The target is the carrier domain-containing protein from *Devosia*, possibly a single domain of a longer chain.

Target sequence: MSLDERACVIVGEALNCPGAIAIGADMSSVAAWDSLGHMAIVAGIENELGRNLTAEQIASITSVRRVAELLGG

Starting binder, a nanobody (VHH), with both chains numbered sequentially as shown: QVQLVESGGGSVQAGGSLRLSCAASGYTSGIIIVGWFRQAPGKEREGVAALLRSDGSTYYADSVKGRFTVSLDNAKNTVYLQMNSLKPEDTALYYCAALVSLGSGGSGGGASLYWGQGTQVTVSA

A model of the two together, with the target as the first chain:
């Protein structure tokens, strides 16, 4: 599974929108991406990586593409 | 650093109510979002509810809307989850979580996610 595909899965599961999240999606385009969704996405990424993100990385999570970048290290 | 300590878990029959508490200590002035997650055995952790501290806006998973209420007592730095009309499907380990700003001046800069230890909620049929 590509990093892009994995990012779409992580965000879709976090927002309870499985299969509905495209790589081009972001906070402004997805209604479910609210404050609960943001926390859930951060939690999903940290679980996938097995480590905590830095504060700067967390603040940067505003799009699915950014999630894919963080999964790649 | 922020420390989060959950309490209020327990066993209850379906249709019952419980109120969870999460006491926050340490660098609590930086808390931006507080919320509750849960994890049932063999399932992934899922978001339950969150509260945005700046304006008090609340957010809920569809599965709990109308039954659960999240609230915050700023004076006590304590977040609550009132759980009504409980169902066996609500059985899980419930975690308090906080997204905390580490940037100076409270800007939208860096933030970190902190977790409590969890408190068990068991709902019998």
């Amino acid at each position: 599974m590509s990093l892009d595909e994995r990012a779409c899965v992580i965000v879709g599961e976090a927002l309870n929108c499985p299969g509905a999240i495209a790589i081009g999606a972001d906070m402004s385009s997805v209604a479910a991406w609210d404050s609960l969704g943001h926390m859930a996405i951060v939690a999903g990424i940290e679980n996938e990586l097995g480590r905590n993100l830095t504060a700067e990385q967390i603040a940067s999570i505003t799009s699915v593409r950014r999630v894919a970048e963080l999964l790649g290290g | 650093q922020v420390q989060l300590v959950e309490s209020g878990g327990g066993s209850v029959q379906a249709g019952g109510s419980l109120r969870l508490s999460c006491a926050a200590s340490g660098y609590t002035s930086g808390i931006i979002i507080v919320g509750w997650f849960r994890q049932a055995p063999g399932k992934e952790r899922e978001g339950v509810a969150a509260l945005l501290r700046s304006d008090g806006s609340t957010y809920y998973a569809d599965s709990v809307k109308g039954r659960f209420t999240v609230s915050l007592d700023n004076a006590k730095n304590t977040v609550y989850l009132q759980m009504n009309s409980l169902k066996p499907e609500d059985t899980a380990l419930y975690y308090c979580a906080a997204l905390v700003s580490l940037g100076s001046g409270g800007s939208g800069g860096g933030a970190s996610l902190y977790w409590g230890q969890g408190t068990q909620v068991t709902v019998s049929a």

Everything said here about structure and binding is computed from models, and none of it has been tested in the lab.

## Trial 1: p.Ile33Phe

Ile33 sits in the binder's CDR1, where its greasy side chain rests against the target's Ser35 and Met39. The mutation p.Ile33Phe swaps it for a larger, aromatic one. Binding is predicted to deteriorate sharply versus the best design so far, which is still the starting design. The model no longer places the complex with confidence, so there are no new contacts to read. A likely reason is size: phenylalanine may be too bulky for the space isoleucine fills. The starting design stays.

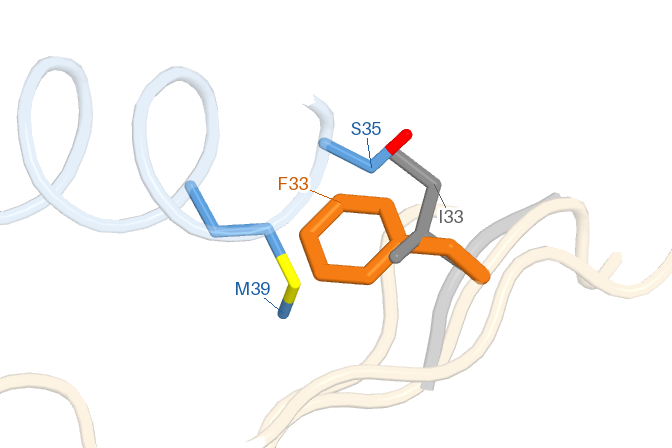
Close-up of p.Ile33Phe laid onto the earlier design's pose, with the old side chain in gray, the new one in orange and the target's Ser35 and Met39 in blue. Only one of the repeated predictions is pictured each time, with dashes for its possible hydrogen bonds; the text goes by what most predictions agree on, which may be fewer bonds.

## Trial 2: p.Leu102Arg

Leu102 lies in the long CDR3 and packs against Ala55, a small nonpolar residue on the target. The mutation p.Leu102Arg puts a long, positively charged side chain there. The binder with p.Leu102Arg is predicted to be a much weaker hit than the best design so far. Again the model finds no placement it trusts. Charge is the plausible culprit, since arginine gains little from facing an alanine and pays to leave water. The mutation is dropped.

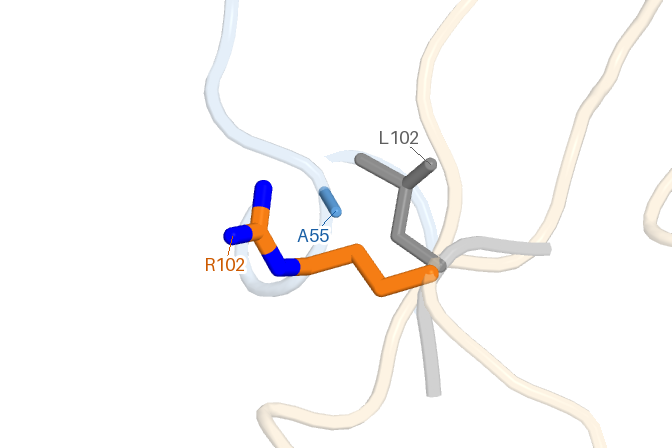
Close-up of p.Leu102Arg beside the target's Ala55.

## Trial 3: p.Ile32Leu, p.Ile33Tyr, p.Gly110Ser and p.Ala111Tyr

Four mutations arrive together, two in CDR1 and two in CDR3. In the starting design, Ile32 has no steady contact with the target and Ile33 packs on Ser35 and Met39. Gly110 brushes Ala55, Glu56 and Ala59, while the backbone of Ala111 hydrogen-bonds with the backbone of Ala55. The combined variant shows strongly reduced predicted binding to the target, and its pose is too uncertain to interpret. Added bulk may be to blame, as both tyrosines are much larger than the residues they replace, but the trial cannot separate the four. None is kept.

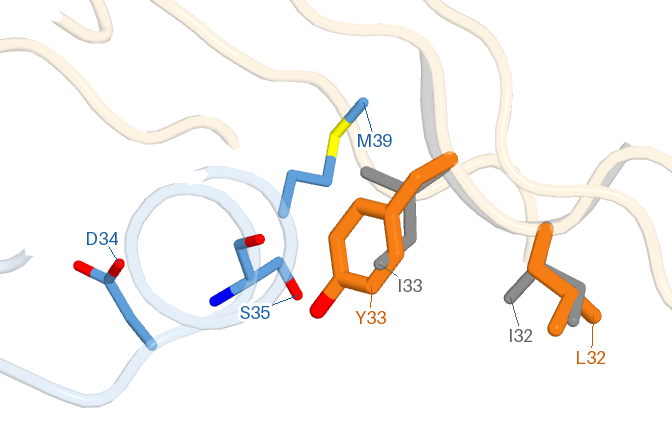
Close-up of p.Ile33Tyr and p.Ile32Leu laid onto the earlier design's pose, with the target's Asp34, Ser35 and Met39.

## Trial 4: p.Val34Asn, p.Leu52Lys and p.Ser112Arg

These three mutations make the binder more polar at the edges of the contact area. Val34 in CDR1 touches Met39 lightly, Leu52 in CDR2 grazes Ser35, and Ser112 in CDR3 grazes Ala55 and Ile58. Per the model, the combination probably impairs recognition of the target, by a plain margin. Asn34 and Lys52 keep the same light contacts as before, while Arg112 trades Ala55 for Asn52 and still reaches Ile58. These small shifts do not really explain the loss. The starting design remains the best.

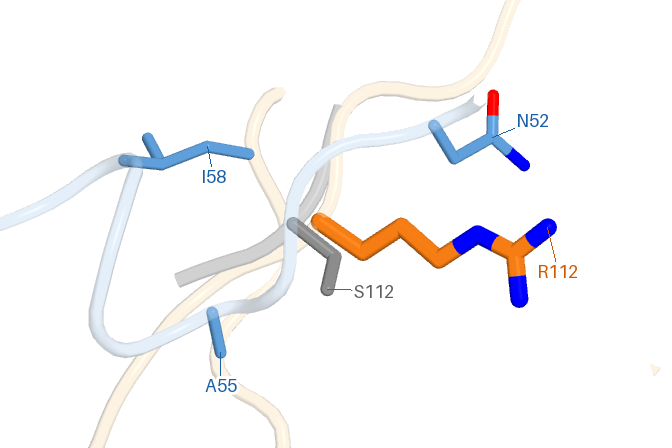
Close-up of p.Ser112Arg with the target's Asn52, Ala55 and Ile58.

## Trial 5: p.Ala50Asn, p.Ala111Ser and p.Ser112Arg

Ala50, in CDR2, packs on the target's Leu36. It becomes asparagine here, alongside p.Ala111Ser, at the residue whose backbone bonds to Ala55, and p.Ser112Arg, at a residue that only skims Ala55 and Ile58. Predicted binding deteriorates versus the best design so far. Asn50 does well on its own account, hydrogen-bonding to both the side chain and the backbone of Ser35 and packing on Leu36 and Met39. Elsewhere, though, the backbone bond at position 111 disappears and Leu113 loses its packing on Ala43. Those losses may outweigh the new polar contacts. Nothing is carried forward.

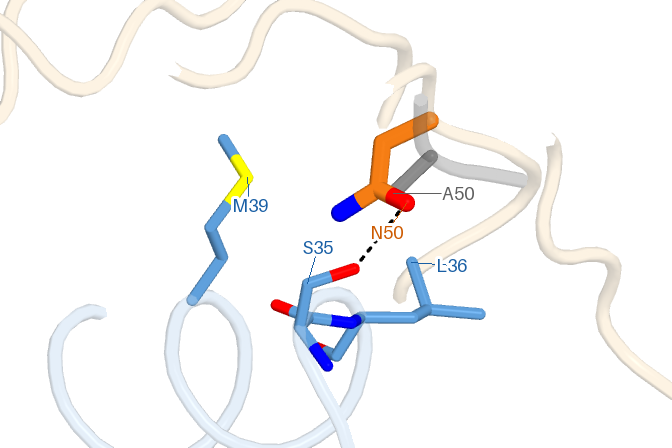
Close-up of p.Ala50Asn with the target's Ser35, Leu36 and Met39.

## Trial 6: p.Val34Asn, p.Leu102Gln and p.Ala111Ser

Two of these mutations have been seen before in other company. Val34 touches Met39 lightly, Leu102 packs on Ala55, and Ala111 holds the backbone hydrogen bond with Ala55. The binder with all three is predicted to be a much stronger hit than the best design so far. Yet the contacts look no richer: Asn34 still only touches Met39, Gln102 still packs on Ala55, and Ser111 gives up the backbone bond for a light touch on Asn52. The contacts leave the gain unexplained, and no single mutation can claim it. All three are carried forward.

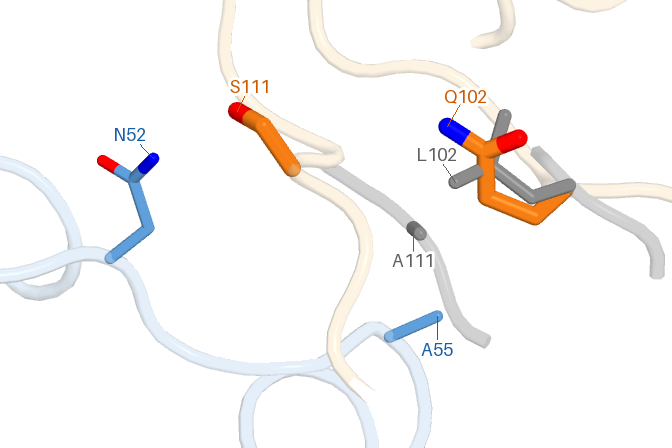
Close-up of p.Ala111Ser and p.Leu102Gln, the old binder laid onto the new pose, with the target's Asn52 and Ala55.

## Trial 7: p.Ile33Asp

The new best design still has Ile33, packed on Ser35 and Met39. The mutation p.Ile33Asp replaces a greasy side chain with a smaller, negatively charged one. The variant shows reduced predicted binding to the target. Asp33 keeps its contact with Met39 but loses the one with Ser35, and no hydrogen bond forms in exchange. A charge resting on a methionine, with no polar partner, is a plausible reason for the drop. Ile33 stays.

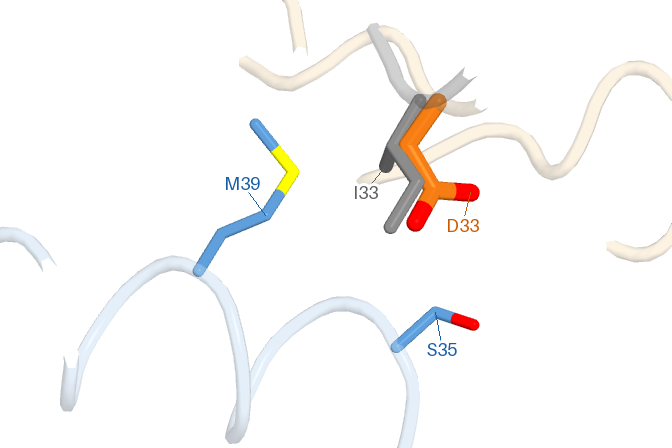
Close-up of p.Ile33Asp with the target's Ser35 and Met39.

## Trial 8: p.Ile33Asn, p.Gln102Met, p.Gly109Ser and p.Ser111Tyr

One CDR1 residue and three CDR3 residues change at once. Ile33 packs on Ser35 and Met39, Gln102 packs on Ala55, Gly109 skims Thr54, and Ser111 skims Asn52. Per the model, this set probably impairs recognition of the target badly. Tyr111 does gain contacts, packing on Ile58 and Ala59 and restoring a backbone hydrogen bond with Ala55. Against that, Asn33 reaches only Met39, Met102 has no steady contact, and Ser109 merely skims Ala59. The gains at position 111 apparently do not make up for what is lost around it. The design from trial 6 remains the best.

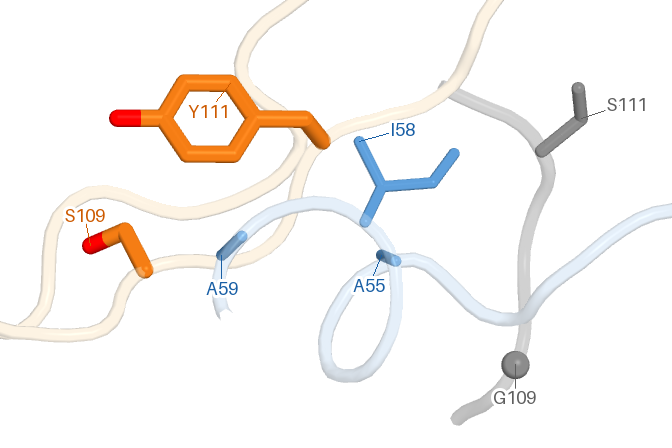
Close-up of p.Ser111Tyr and p.Gly109Ser, the old binder laid onto the new pose, with the target's Ala55, Ile58 and Ala59.

## Trial 9: p.Ile33Asp, p.Ala50Asn, p.Leu52Lys and p.Ser112Arg

Each of these mutations has already appeared in a losing variant; now they come together. In the best design so far, Ile33 packs on Ser35 and Met39, Ala50 packs on Leu36, Leu52 grazes Ser35, and Ser112 packs on Ala55. Predicted binding improves over that design by a plain margin. Asp33 and Asn50 now both hydrogen-bond to Ser35, and Asn50 also packs on Ser35 and Leu36. Lys52 still grazes Ser35, Arg112 keeps the packing on Ala55, and Leu113 gains Met39. Two polar side chains meeting a polar serine is a reasonable explanation, though the trial does not isolate any one mutation. All four are carried forward.

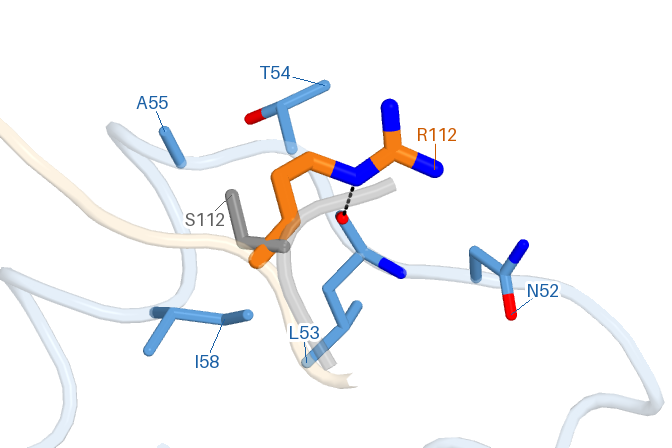
Close-up of p.Ser112Arg with the target's Asn52, Leu53, Thr54, Ala55 and Ile58.

## Trial 10: p.Leu99Glu

Leu99, in CDR3, packs on the target's Met39, one greasy side chain against another. The mutation p.Leu99Glu makes it negatively charged. The binder with p.Leu99Glu is predicted to be a weaker hit than the best design so far. Glu99 finds a hydrogen bond to His38 but no longer packs on Met39. One polar contact probably does not repay the loss of a nonpolar one here. Leu99 stays.

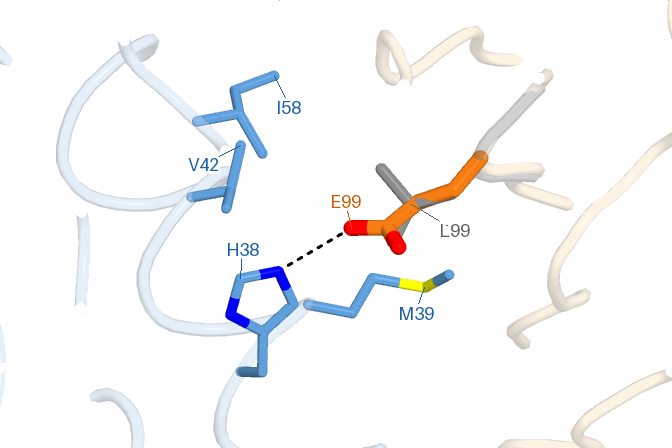
Close-up of p.Leu99Glu with the target's His38, Met39, Val42 and Ile58.

## Trial 11: p.Asn50Arg

Asn50 came in with trial 9, and it hydrogen-bonds to Ser35 while packing on Ser35 and Leu36. The mutation p.Asn50Arg keeps the position polar but adds length and a positive charge. The variant shows strongly reduced predicted binding to the target, and the model cannot settle on a pose. Arginine is probably too large for a spot that a compact asparagine fills. Asn50 stays.

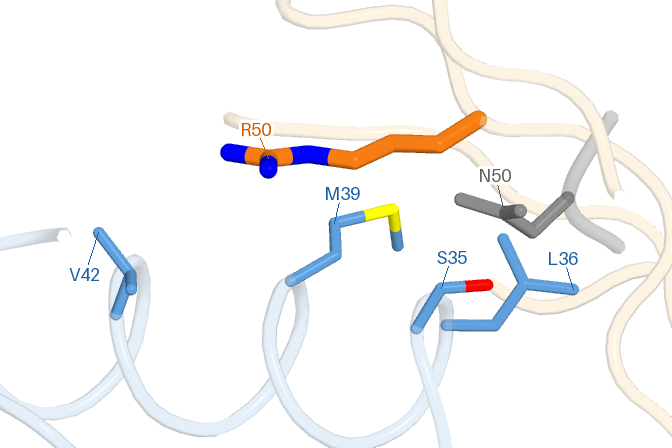
Close-up of p.Asn50Arg with the target's Ser35, Leu36, Met39 and Val42.

## Trial 12: p.Asp33His

Asp33, the other CDR1 or CDR2 residue that hydrogen-bonds to Ser35, becomes histidine. Per the model, p.Asp33His probably impairs recognition of the target, and by a large margin. His33 only brushes Ser35 and Met39, and the hydrogen bond is gone. Histidine is bulkier than aspartate and lacks its full negative charge, which may be why it cannot stand in. Asp33 stays.

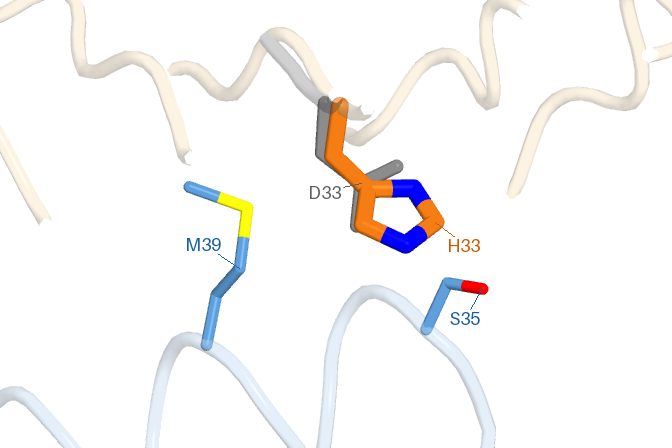
Close-up of p.Asp33His with the target's Ser35 and Met39.

## Trial 13: p.Lys52His

Lys52, in CDR2, does no more than graze Ser35. The mutation p.Lys52His swaps its long, flexible side chain for a ring. Predicted binding deteriorates plainly versus the best design so far. His52 grazes Ser35 just as lysine did, but Asp33 and Asn50 both lose their hydrogen bonds to that serine. Lys52 may therefore matter through its neighbors more than through its own contact, although the contacts do not show how. Lys52 stays.

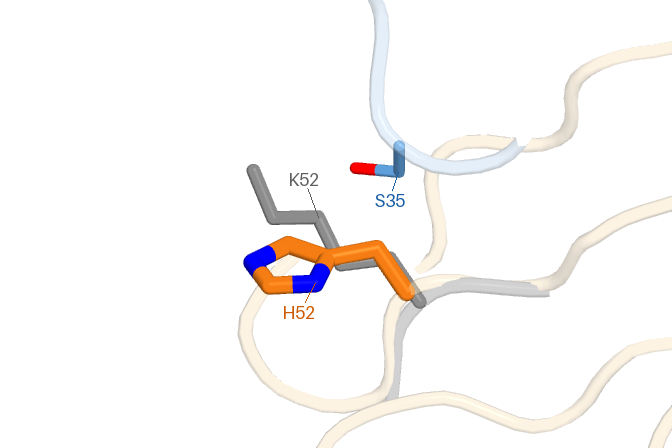
Close-up of p.Lys52His with the target's Ser35.

## Trial 14: p.Asp33Phe, p.Ser111Asp and p.Leu113Pro

Here Asp33 loses its place to an aromatic residue, Ser111 gains a charge, and Leu113 becomes proline. Beforehand, Asp33 hydrogen-bonds to Ser35, Ser111 skims Ala55 and Ile58, and Leu113 packs on Met39, Val42 and Ala43. The binder with these three mutations is predicted to be a far weaker hit than the best design so far, with no dependable pose. Phenylalanine cannot replace aspartate's hydrogen bond, which likely hurts, but the other two changes may hurt as well. None is kept.

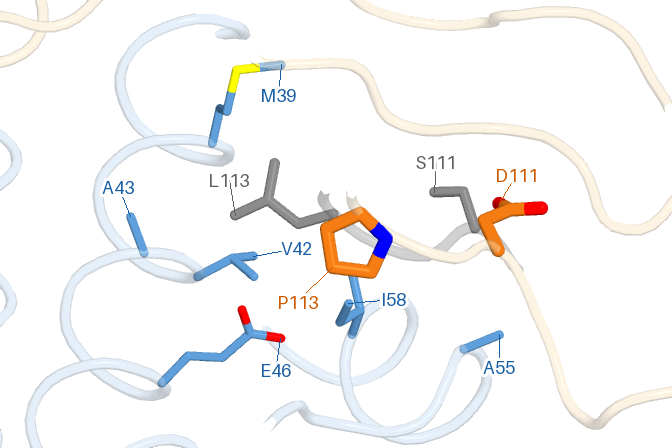
Close-up of p.Leu113Pro and p.Ser111Asp laid onto the earlier design's pose, with the target's Met39, Val42, Ala43, Glu46, Ala55 and Ile58.

## Trial 15: p.Asn34Leu, p.Gly35Phe and p.Lys52Asn

In CDR1, the binder's Asn34 and Gly35 both touch Met39 lightly; in CDR2, Lys52 grazes the target's Ser35. All three change together. The variant shows strongly reduced predicted binding to the target, and its placement is not reliable enough to give contacts. Turning glycine, which has no side chain, into phenylalanine adds a great deal of bulk and is a plausible cause, though not an isolated one. The best design is unchanged.

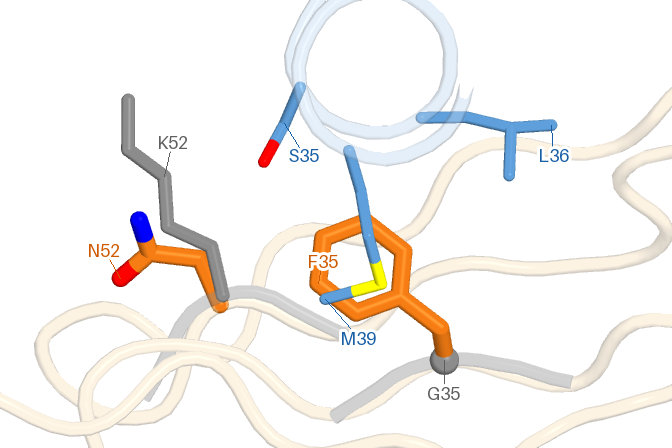
Close-up of p.Gly35Phe and p.Lys52Asn laid onto the earlier design's pose, with the target's Ser35, Leu36 and Met39.

## Trial 16: p.Gly35Ala, p.Tyr59Trp, p.Arg112Ala and p.Leu113Phe

The binder's Gly35 touches Met39 lightly, Tyr59 in CDR2 packs on Asp34 and Ser35, Arg112 packs on Ala55, and Leu113 packs on Met39, Val42 and Ala43. Per the model, changing all four probably impairs recognition of the target severely. The binder also settles in a different pose. Trp59 now packs on Leu36, and Phe113 on Ser35, His38, Met39 and Ile58, while Ala35 and Ala112 make only glancing contacts. The extra aromatic bulk may have pushed the binder out of its earlier position. None of the four is kept.

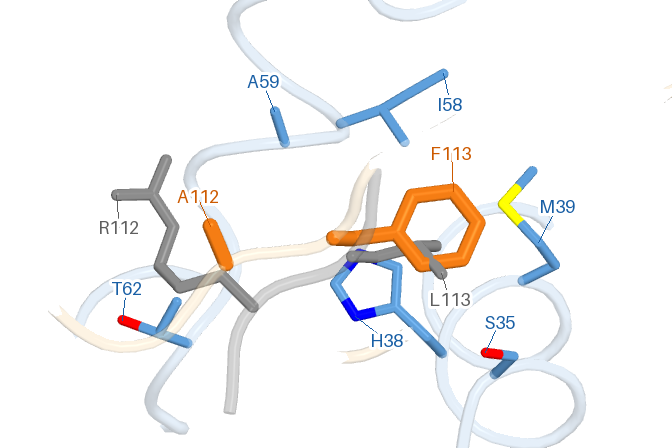
Close-up of p.Leu113Phe and p.Arg112Ala, the old binder laid onto the new pose, with the target's Ser35, His38, Met39, Ile58, Ala59 and Thr62.

## Trial 17: p.Ser111Gly

Ser111, in CDR3, lightly touches Ala55 and Ile58. The mutation p.Ser111Gly removes its small polar side chain altogether. Predicted binding improves plainly over the best design so far. Gly111 keeps the same light contacts, while nearby Leu99 shifts its packing from Met39 to Ile58. Taking a polar group away from two nonpolar residues may be what helps. As the only change, p.Ser111Gly earns the credit, and it is carried forward.

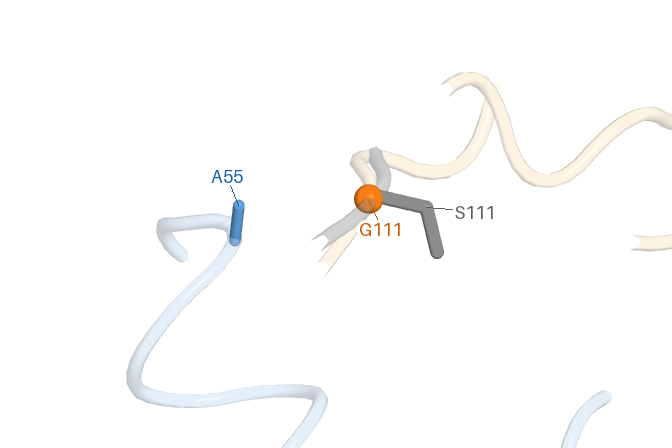
Close-up of p.Ser111Gly with the target's Ala55.

## Trial 18: p.Tyr59His, p.Gly111Ser and p.Arg112Val

Tyr59 packs on Asp34 and Ser35, Gly111 lightly touches Ala55 and Ile58, and Arg112 packs on Ala55. This variant changes all three, returning position 111 to serine. The binder with these mutations is predicted to be a far weaker hit than the best design so far. Locally little seems wrong: His59 packs on Asp34 and hydrogen-bonds to Ser35, Ser111 makes the same light contacts, and Val112 still packs on Ala55. But Leu99 loses Ile58 and Leu113 loses Met39, and this thinner nonpolar contact may explain part of the drop. The mutations are not kept.

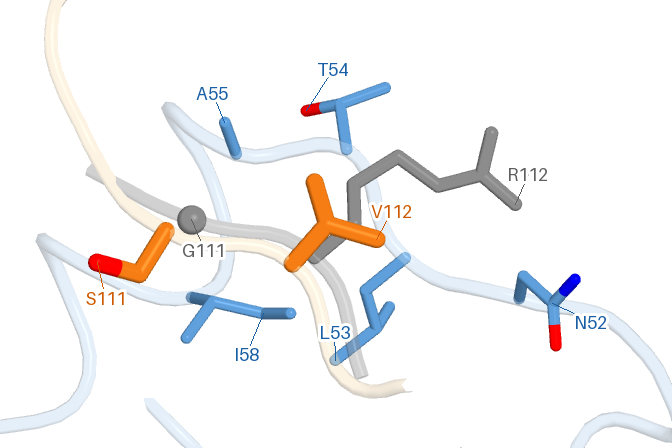
Close-up of p.Arg112Val and p.Gly111Ser with the target's Asn52, Leu53, Thr54, Ala55 and Ile58.

## The best design overall

The design from trial 17 finishes as the best, with predicted binding far better than the start and a confidently modeled interface. It carries Asp33, Asn34, Asn50, Lys52, Gln102, Gly111 and Arg112.

Final binder sequence: QVQLVESGGGSVQAGGSLRLSCAASGYTSGIIDNGWFRQAPGKEREGVANLKRSDGSTYYADSVKGRFTVSLDNAKNTVYLQMNSLKPEDTALYYCAALVSQGSGGSGGGGRLYWGQGTQVTVSA

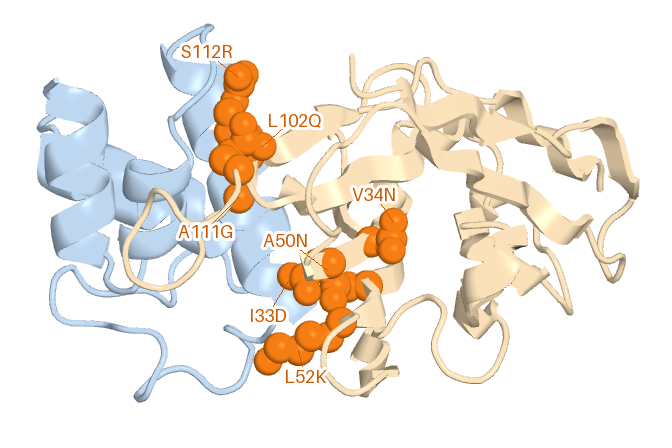
The whole final complex, with the target in pale blue, the binder in pale orange and the side chains that differ from the start shown as orange spheres.

## What this target wants from a binder

The predictions favor a binder that meets the target's Ser35 with compact polar side chains and the nonpolar surface beside it with greasy ones.

At Ser35, Asp33 and Asn50 work as a pair, with Lys52 close by. Asp33 alone is predicted to hurt when Ile33 is replaced in the earlier background, so it is best treated as part of the group. Once the group is in place, histidine at 33, arginine at 50 or histidine at 52 each costs predicted binding. Large aromatic residues at 33 fare badly in every trial, though twice in mixed company.

Around Met39, Val42, Ala43 and Ile58, the binder's Leu99 and Leu113 suit the surface. A charge at 99 is predicted to weaken binding; proline or phenylalanine at 113 appears only in losing combinations. Facing Ala55, position 102 accepts leucine or glutamine but not arginine. Arg112 is kept, yet its benefit depends on context, since it also appears in two losing variants. At 111, glycine is favored over serine, and tyrosine or aspartate appears only in variants that fail.

Tyr59 is best left alone, as both variants that change it do much worse, though never on its own. Phe37 and Trp115 pack on nonpolar target residues but were never varied, so their worth is untested. The same goes for the binder's Glu44, which sits near the target's Glu13 with the same charge; a neutral or positive residue there would be a sensible thing to test.

The broader lesson is that context counts. Several mutations fail in one combination and succeed in another, so a losing trial weighs against the combination more than against each of its parts.